# Substitutions in an antibody Fv against a DUF2470 protein

The target was a DUF2470 domain-containing protein from Candidatus Kaiserbacteria bacterium.

Target sequence: MEKAVLYKVKPGQWNTWKEWCTEINTTLREEAILTLEEEQVLHELALGFSLGDDQYVIGFMQGECLPANTAHEINQKHRNMREQCLEKIDYAETLYNIQR

Starting Fv, numbered sequentially along each chain: VH: EVKLHQSGAELVNPGASVKISCKAPGYDITSFRVEWVKQRPGHGLEWIGEISLKYDTINYNEKFKDKATFTADTSSNTAYMQLSSLTSDDSAVYYCAKSDPEYWGQGTTVTVSS VL: DIELTQSPSSMYASLGERVTITCKASQDVEEYLNWFQQKPGKSPKTLIYHASRLQDGVPSRFSGSGSGQDYSLIISSLEFEDMGIYYCLQLGVYPSTFGGGTKLELK

The predicted pose of the binder on its target:
């Protein structure tokens, strides 16, 4: 399955969100990969873009996408950072999905 | 059909402990999460918690943290839940369930005598 | 803890009828919501996982939908074997929690 969510970045939170994403992608990368294995997520990415004066994020996951295990501090912090920095706007609908 | 096998019914005295076993024939217990659930009339279903051997984690519902203890024995491919200091409120049917896919055990009835 | 409110708490339906059962969560559970059936004296049987995914071996007349806080289980054409109690279960926020159940009876 695939799952994509559109978020709007809350006022003043863009740099805070980017710093968290950098932590995930650097100092926490190995830990993050282990949580993806546990969740059976094959591919996860977060994309950012600007529209006017506002910042937006697309969160994407592909795989079985099992629930996160909150015994892991990285998963707790990730949830807390999303709540602090992002406002959920809408879910994406799959129009087609083609893989080689 | 029932994919998980639990130990049989228990009749126990107040203040005692009971240990419920849960096996998943054909599955390696280290490959999935084992969840424990309590069911009784008037209180619905309650999640007790889960254990993951692969990632060495246990999550207890705070309500049950002083009541339930999860263990497992990989050599016998068996998960266990021990309930301690039993009272009449602990009389219920207890289920184990596995993740990925989600399958349930047949339930274990625990009756705490007065 | 997340409260799951199922509606209706009980209902009667005829064979062949379309049945809809709803589950409302007190917070967003991010589609980590399962539906399961329990018949009297029997163990639960999971029907739907991750809000809309049909579990292997479950008849295709069962489907699930929803997002955020609002979820539905649909039986497209009721069969006699579908009598029992249906529950929703959220797995998105610890502790996991259950709906109060919906008792489905033949009219």
């Amino acid at each position: 399955m695939e799952k994509a969510v559109l978020y709007k970045v809350k006022p003043g939170q863009w740099n805070t969100w980017k710093e968290w994403c950098t932590e995930i992608n650097t100092t926490l990368r190995e830990e993050a990969i282990l949580t993806l294995e546990e969740e059976q997520v094959l591919h996860e990415l977060a994309l950012g873009f600007s529209l006017g004066d506002d910042q937006y994020v697309i969160g994407f996951m592909q795989g079985e996408c099992l629930p996160a295990n909150t015994a892991h501090e990285i998963n707790q912090k990730h949830r807390n950072m999303r709540e602090q920095c992002l406002e959920k706007i809408d879910y994406a609908e799959t129009l087609y999905n083609i893989q080689r | 059909e029932v994919k998980l096998h639990q130990s049989g019914a228990e009749l126990v005295n107040p203040g005692a402990s009971v240990k419920i076993s849960c096996k998943a024939p054909g599955y390696d217990i280290t490959s999935f999460r084992v969840e424990w659930v309590k069911q009784r009339p008037g209180h619905g279903l309650e999640w007790i918690g889960e254990i993951s051997l692969k990632y060495d984690t246990i999550n207890y519902n705070e309500k049950f943290k002083d009541k339930a203890t999860f263990t497992a024995d990989t050599s016998s491919n068996t998960a266990y839940m021990q309930l301690s200091s039993l009272t009449s409120d602990d009389s219920a049917v207890y289920y184990c369930a596995k993740s990925d896919p989600e399958y349930w055990g047949q339930g274990t009835t625990v009756t705490v005598s007065s | 803890d997340i409260e799951l409110t199922q509606s209706p708490s009980s209902m009667y339906a005829s064979l062949g009828e379309r049945v809809t059962i709803t589950c409302k969560a007190s917070q967003d559970v991010e589609e980590y919501l399962n539906w399961f059936q329990q018949k009297p004296g029997k163990s639960p049987k999971t029907l739907i996982y991750h809000a809309s995914r049909l579990q292997d071996g479950v008849p295709s007349r069962f489907s699930g939908s929803g997002s955020g806080q609002d979820y539905s289980l649909i039986i497209s054409s009721l069969e006699f074997e579908d009598m029992g109690i249906y529950y929703c279960l959220q797995l998105g926020v610890y502790p996991s929690t259950f709906g109060g159940g919906t008792k489905l009876e033949l009219k």

Every structure and effect on binding here came from a prediction model, so these are presumably sensible guesses, but none was measured.

## Light D28A and light Y94Q

We began with two substitutions. Light D28, in CDR-L1, formed a salt bridge with target K88, while light Y94, in CDR-L3, only grazed target A68, N69 and T70. Predicted affinity decreased sharply, and the model could not place the mutant reliably. Losing the salt bridge may have mattered, but we could not separate that from losing the ring. The starting design remained the running best.

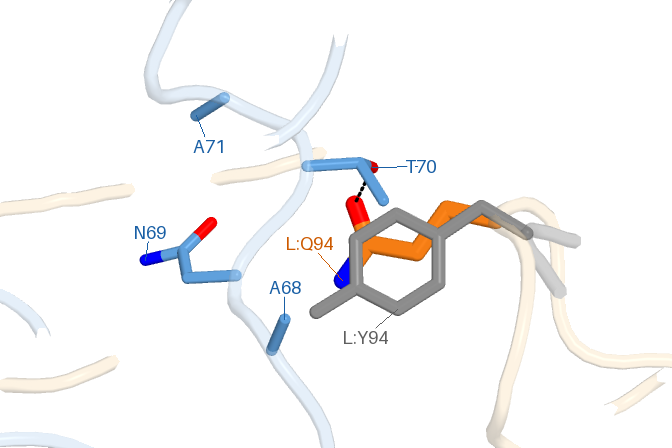
Light Y94Q beside target A68, N69, T70 and A71, with the old side chain gray, the new one orange and the target blue. Here and below, any dashes link polar atoms that lie close in one sampled model; the discussion ignores those that don't recur across predictions.

## Heavy S99M

Heavy S99, in CDR-H3, had no consistent contact with the target. With methionine there, the Fv was predicted to bind more tightly. The longer side chain reached target P67, and light E31 gained a salt bridge to target K88. Methionine probably supplied a nonpolar surface for the proline ring that serine was too short to offer. This became the running best.

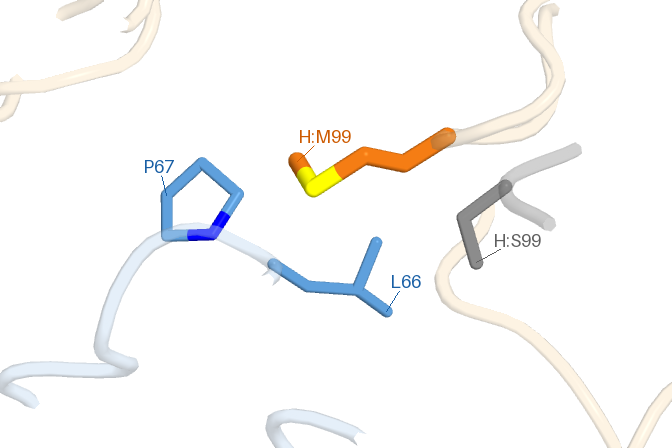
Heavy S99M with target L66 and P67.

## Heavy E50R and light R53L

Heavy E50, in CDR-H2, brushed target N69, and light R53, in CDR-L2, lay against target M1. The calculation strongly disfavored this mutant and found no dependable binding arrangement. One substitution reversed a charge and the other removed one. Either could have been responsible, and we kept neither.

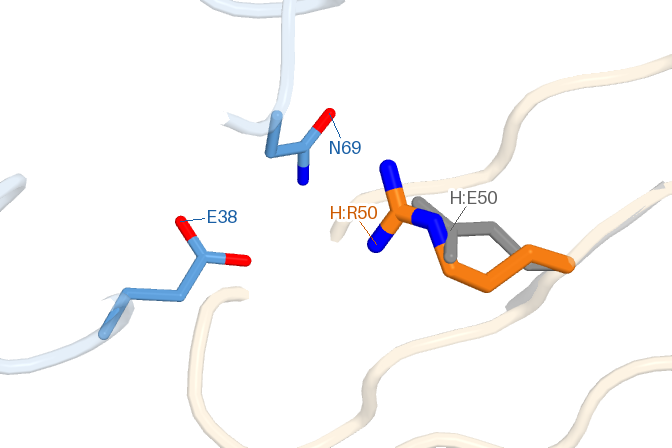
Heavy E50R overlaid on the earlier pose, with target E38 and N69.

## Heavy R33L and light E31V

Heavy R33, in CDR-H1, formed a salt bridge with target E38 and a hydrogen bond to the backbone of target P67. Light E31, in CDR-L1, paired with target K3 and K88 and hydrogen-bonded to target Y91. The mutant was predicted to bind far more weakly, with no trustworthy pose. Leucine and valine side chains could supply none of those polar bonds, a plausible cause that we could not assign to either position alone. Both were dropped.

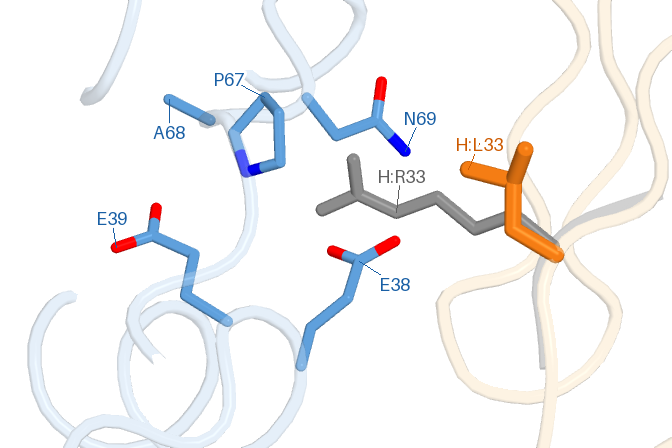
Heavy R33L overlaid on the earlier pose, with target E38, E39, P67, A68 and N69.

## Heavy N59V and light V93I

Heavy N59, in CDR-H2, hydrogen-bonded to target N69, and light V93, in CDR-L3, just reached target R79. Predicted affinity increased. The new valine only skimmed target N69 and A71, and the isoleucine stayed marginal to R79. However, light Y94 now hydrogen-bonded to target N69, and heavy Y55 met target E37. The gain may have come from this resettling of neighbors, and both substitutions entered the running best with the credit undivided.

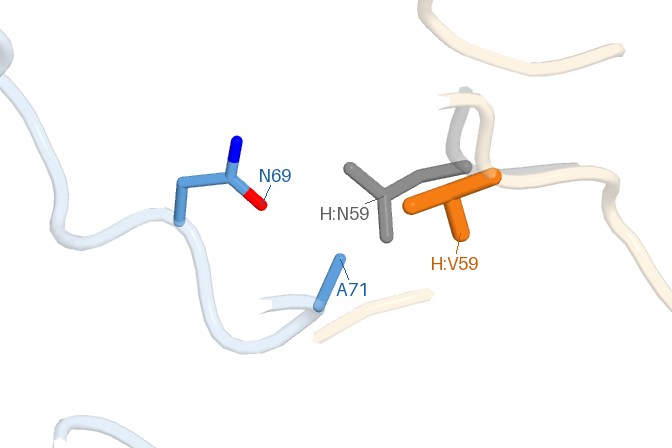
Heavy N59V with target N69 and A71.

## Heavy P101F

Heavy P101 sat in CDR-H3 without any lasting target contact. Phenylalanine was heavily disfavored by the calculation. It did not engage the target either, and although heavy D100 now touched target P67, heavy R33 stopped resting against target E38 and N69, and heavy S52 lost its hydrogen bond to E38. Because proline restricts the backbone, it may have held the loop in a shape that supported those contacts. We retained it.

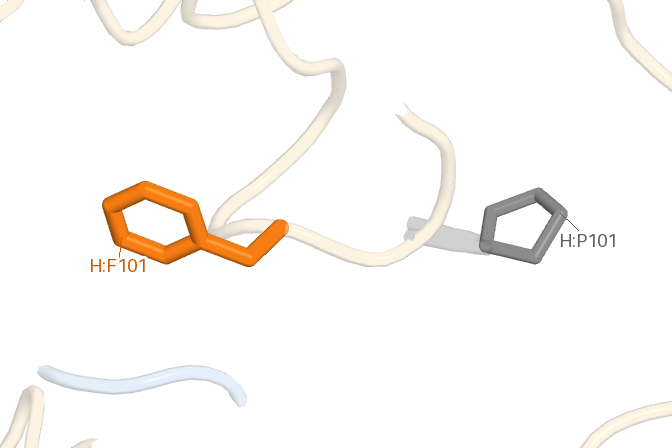
Heavy P101F, with the old binder overlaid on the new pose and no target residue near enough to draw.

## Light Y94I

By now light Y94 lay against target N69 and T70 and hydrogen-bonded to N69. The isoleucine mutant was predicted to bind more weakly. It kept the T70 contact but lost N69. Light H50 gained contacts with target C65, yet heavy S52, heavy Y55 and light E31 let go of target E38, E37 and K88, respectively. Tyrosine's reach and hydrogen bonding together probably suited this polar loop, so it stayed.

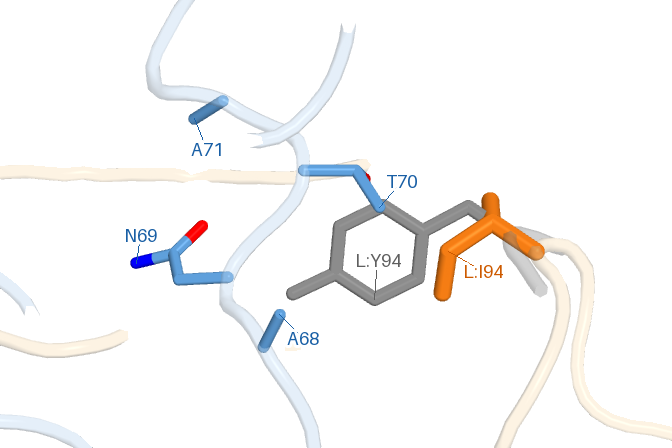
Light Y94I with target A68, N69, T70 and A71.

## Light Y49M

Light Y49, a framework residue, made only glancing contact with target E64. Methionine left predicted affinity essentially unchanged. It found no regular partner, while light R53 formed a salt bridge with target E64 and heavy D100 was no longer close to that acid. The tyrosine apparently contributed little in this setting, or the rearrangement compensated for it. The running best stood.

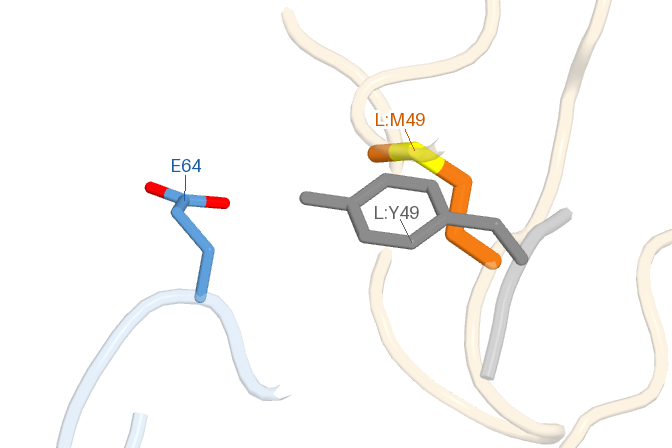
Light Y49M with target E64.

## Light Y32Q

Light Y32, in CDR-L1, rested against target L66 and P67. With glutamine, predicted affinity decreased steeply, and the model could not settle on a complex. Since this was a lone substitution, it pointed directly to the tyrosine. A broad aromatic ring likely covered the leucine and proline in a way that a flexible, polar amide could not. We kept the ring.

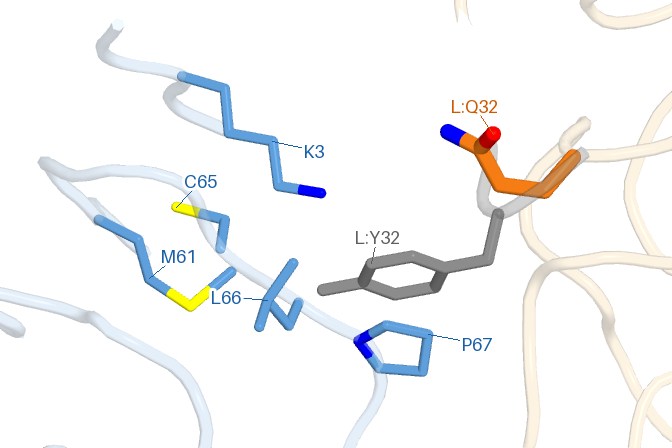
Light Y32Q with target K3, M61, C65, L66 and P67.

## Heavy R33H

Heavy R33 lay along target E38 and N69 while hydrogen-bonding to the backbone of target P67. Histidine was predicted to bind much more weakly, leaving the pose uncertain. Being shorter and mostly neutral, it probably could neither reach that backbone nor complement the nearby glutamate. The same reasoning fitted the earlier leucine, but here the position was tested alone. Arginine remained.

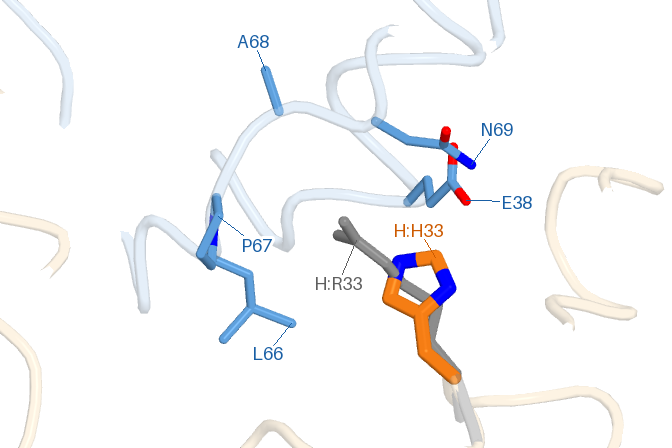
Heavy R33H overlaid on the earlier pose, with target E38, L66, P67, A68 and N69.

## Heavy Y55R and light E30Y

Heavy Y55, in CDR-H2, leaned on target E37 and E38 in a helix. Light E30, in CDR-L1, formed a salt bridge with target R82 and a hydrogen bond to target K3 involving backbone. The pair was strongly disfavored by the calculation, which gave no credible placement. Arginine near two glutamates might have looked attractive, but it replaced a ring, and the other substitution removed an acid from a basic patch. Either loss could have mattered, and both substitutions were discarded.

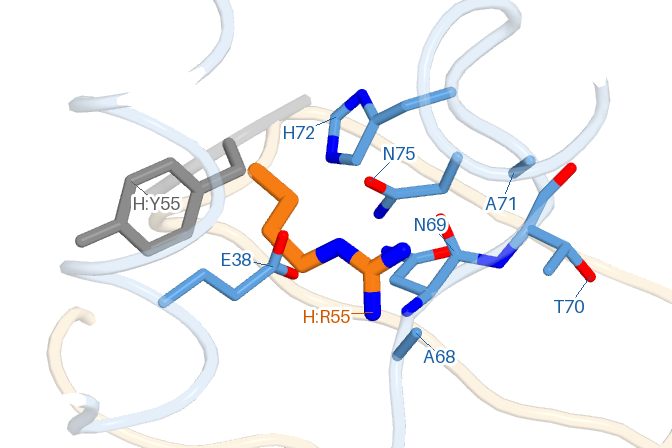
Heavy Y55R overlaid on the earlier pose, with target E38, N69, A71 and H72 among the residues drawn.

## Heavy L53P and light L91Q

Heavy L53, in CDR-H2, had no persistent target contact, whereas light L91, in CDR-L3, touched target P67. This mutant was predicted to bind more tightly. The new proline stayed clear of the target and the glutamine still touched P67, so the contacts did not explain the gain. Proline might have stiffened its loop, but neither substitution was tested alone. Both joined the running best.

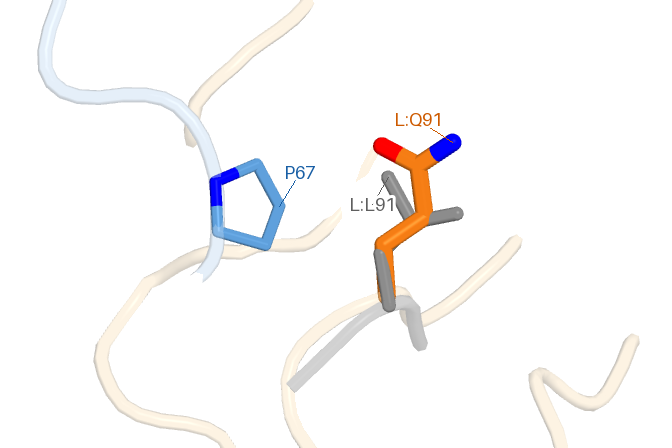
Light L91Q with target P67.

## Heavy D100T

Heavy D100, in CDR-H3, contacted target L66, with its negative charge near that of target E64. The calculation was about indifferent to threonine. It preserved the L66 contact and removed the pairing of acids, which suggested that relieving this repulsion was not enough by itself. We did not carry it forward.

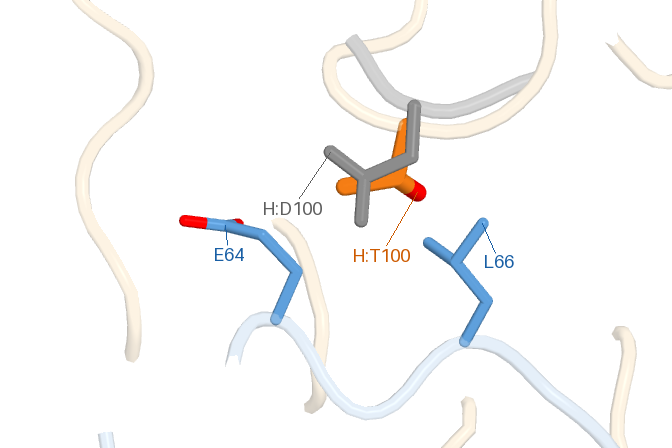
Heavy D100T with target E64 and L66.

## Heavy Y55F and heavy D100Q

Here heavy Y55 gave up the hydroxyl from its ring beside target E37 and E38, and heavy D100, next to target E64 and L66, became an amide. Predicted affinity held about level. Phenylalanine maintained both helix contacts, hinting that the hydroxyl was dispensable. Glutamine still touched L66 and hydrogen-bonded to the E64 backbone, and light Y32 bonded to the backbone of target C65.

Against that, heavy R33 and light Q91 lost touch with target N69 and P67, respectively, and heavy E50 came near the similarly charged target E38. Gains and losses may have canceled, and the running best was unchanged.

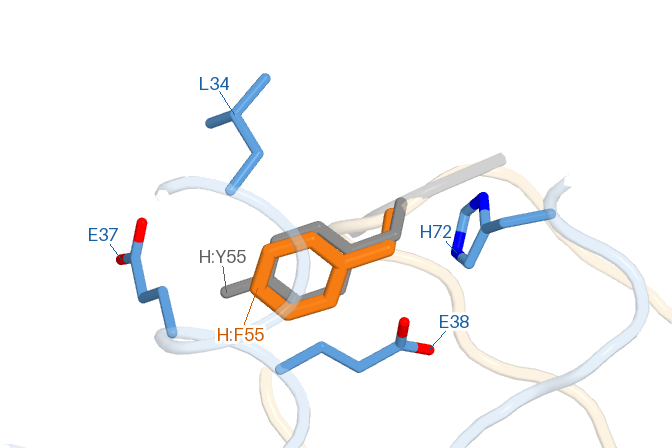
Heavy Y55F with target L34, E37, E38 and H72.

## Heavy S52K and light E30K

Heavy S52, in CDR-H2, hydrogen-bonded to target E38, and light E30 engaged target K3 and R82. With lysine at both positions, predicted affinity decreased greatly and no reliable pose emerged. One lysine may have crowded a space suited to serine, while the other would have faced positive charges. Light E30 had now been replaced in two strongly disfavored mutants, though never alone. Neither lysine was kept.

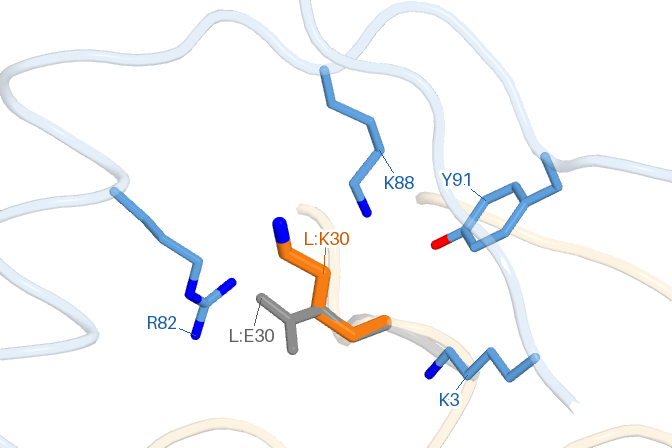
Light E30K overlaid on the earlier pose, with target K3, R82, K88 and Y91.

## Heavy D100G

Heavy D100, still against target L66 and near target E64, lost its side chain altogether. Glycine was favored by the calculation. The L66 contact disappeared, but a backbone hydrogen bond formed with target Q40. Light Y49 hydrogen-bonded to target E64 and light H50 met target C65, although heavy E50 approached target E38.

Threonine and glutamine had also removed the charge without a net gain, so glycine's small size or backbone freedom was the likelier explanation. This became the running best.

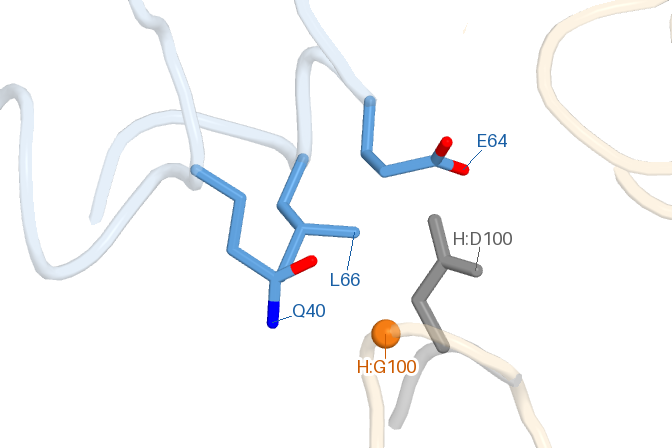
Heavy D100G with target Q40, E64 and L66.

## The resulting design

The best design overall carried heavy L53P, N59V, S99M and D100G, together with light L91Q and V93I. It was predicted to bind far more tightly than the start, and its interface was modelled with confidence.

Final Fv: VH: EVKLHQSGAELVNPGASVKISCKAPGYDITSFRVEWVKQRPGHGLEWIGEISPKYDTIVYNEKFKDKATFTADTSSNTAYMQLSSLTSDDSAVYYCAKMGPEYWGQGTTVTVSS VL: DIELTQSPSSMYASLGERVTITCKASQDVEEYLNWFQQKPGKSPKTLIYHASRLQDGVPSRFSGSGSGQDYSLIISSLEFEDMGIYYCLQQGIYPSTFGGGTKLELK

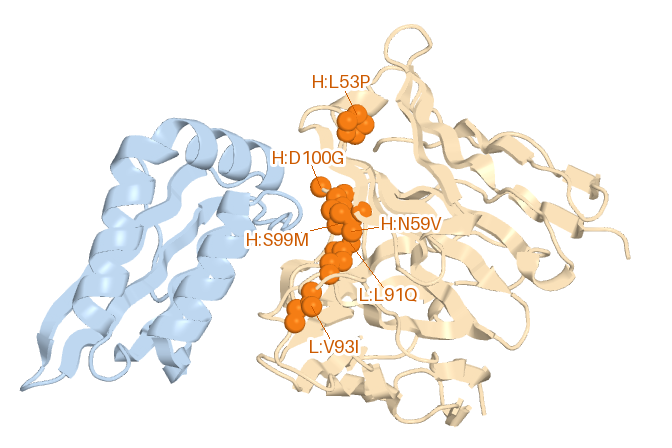
The whole final complex, with the target pale blue, the binder pale orange and side chains that differ from the start as orange spheres.

## What this target wanted from a binder

The predictions favored surrounding the target loop at L66 and P67 with an aromatic ring at light 32, methionine at heavy 99 and arginine at heavy 33, which bonded to the P67 backbone. Tyrosine at light 94 suited target N69. In CDR-H3, they preferred glycine at heavy 100 and proline at heavy 101, the latter presumably for loop shape.

On evidence from paired substitutions only, they favored acids at light 28, 30 and 31, facing target K3, R82 and K88. Beside target E37 and E38, they supported a small hydrogen-bonding residue at heavy 52 and an aromatic ring at heavy 55.

The calculations argued against shortening heavy R33, removing the rings of light Y32 or Y94, or placing phenylalanine at heavy 101. More tentatively, they disfavored stripping the acids from CDR-L1 or adding long basic side chains to CDR-H2 simply because target glutamates lay nearby.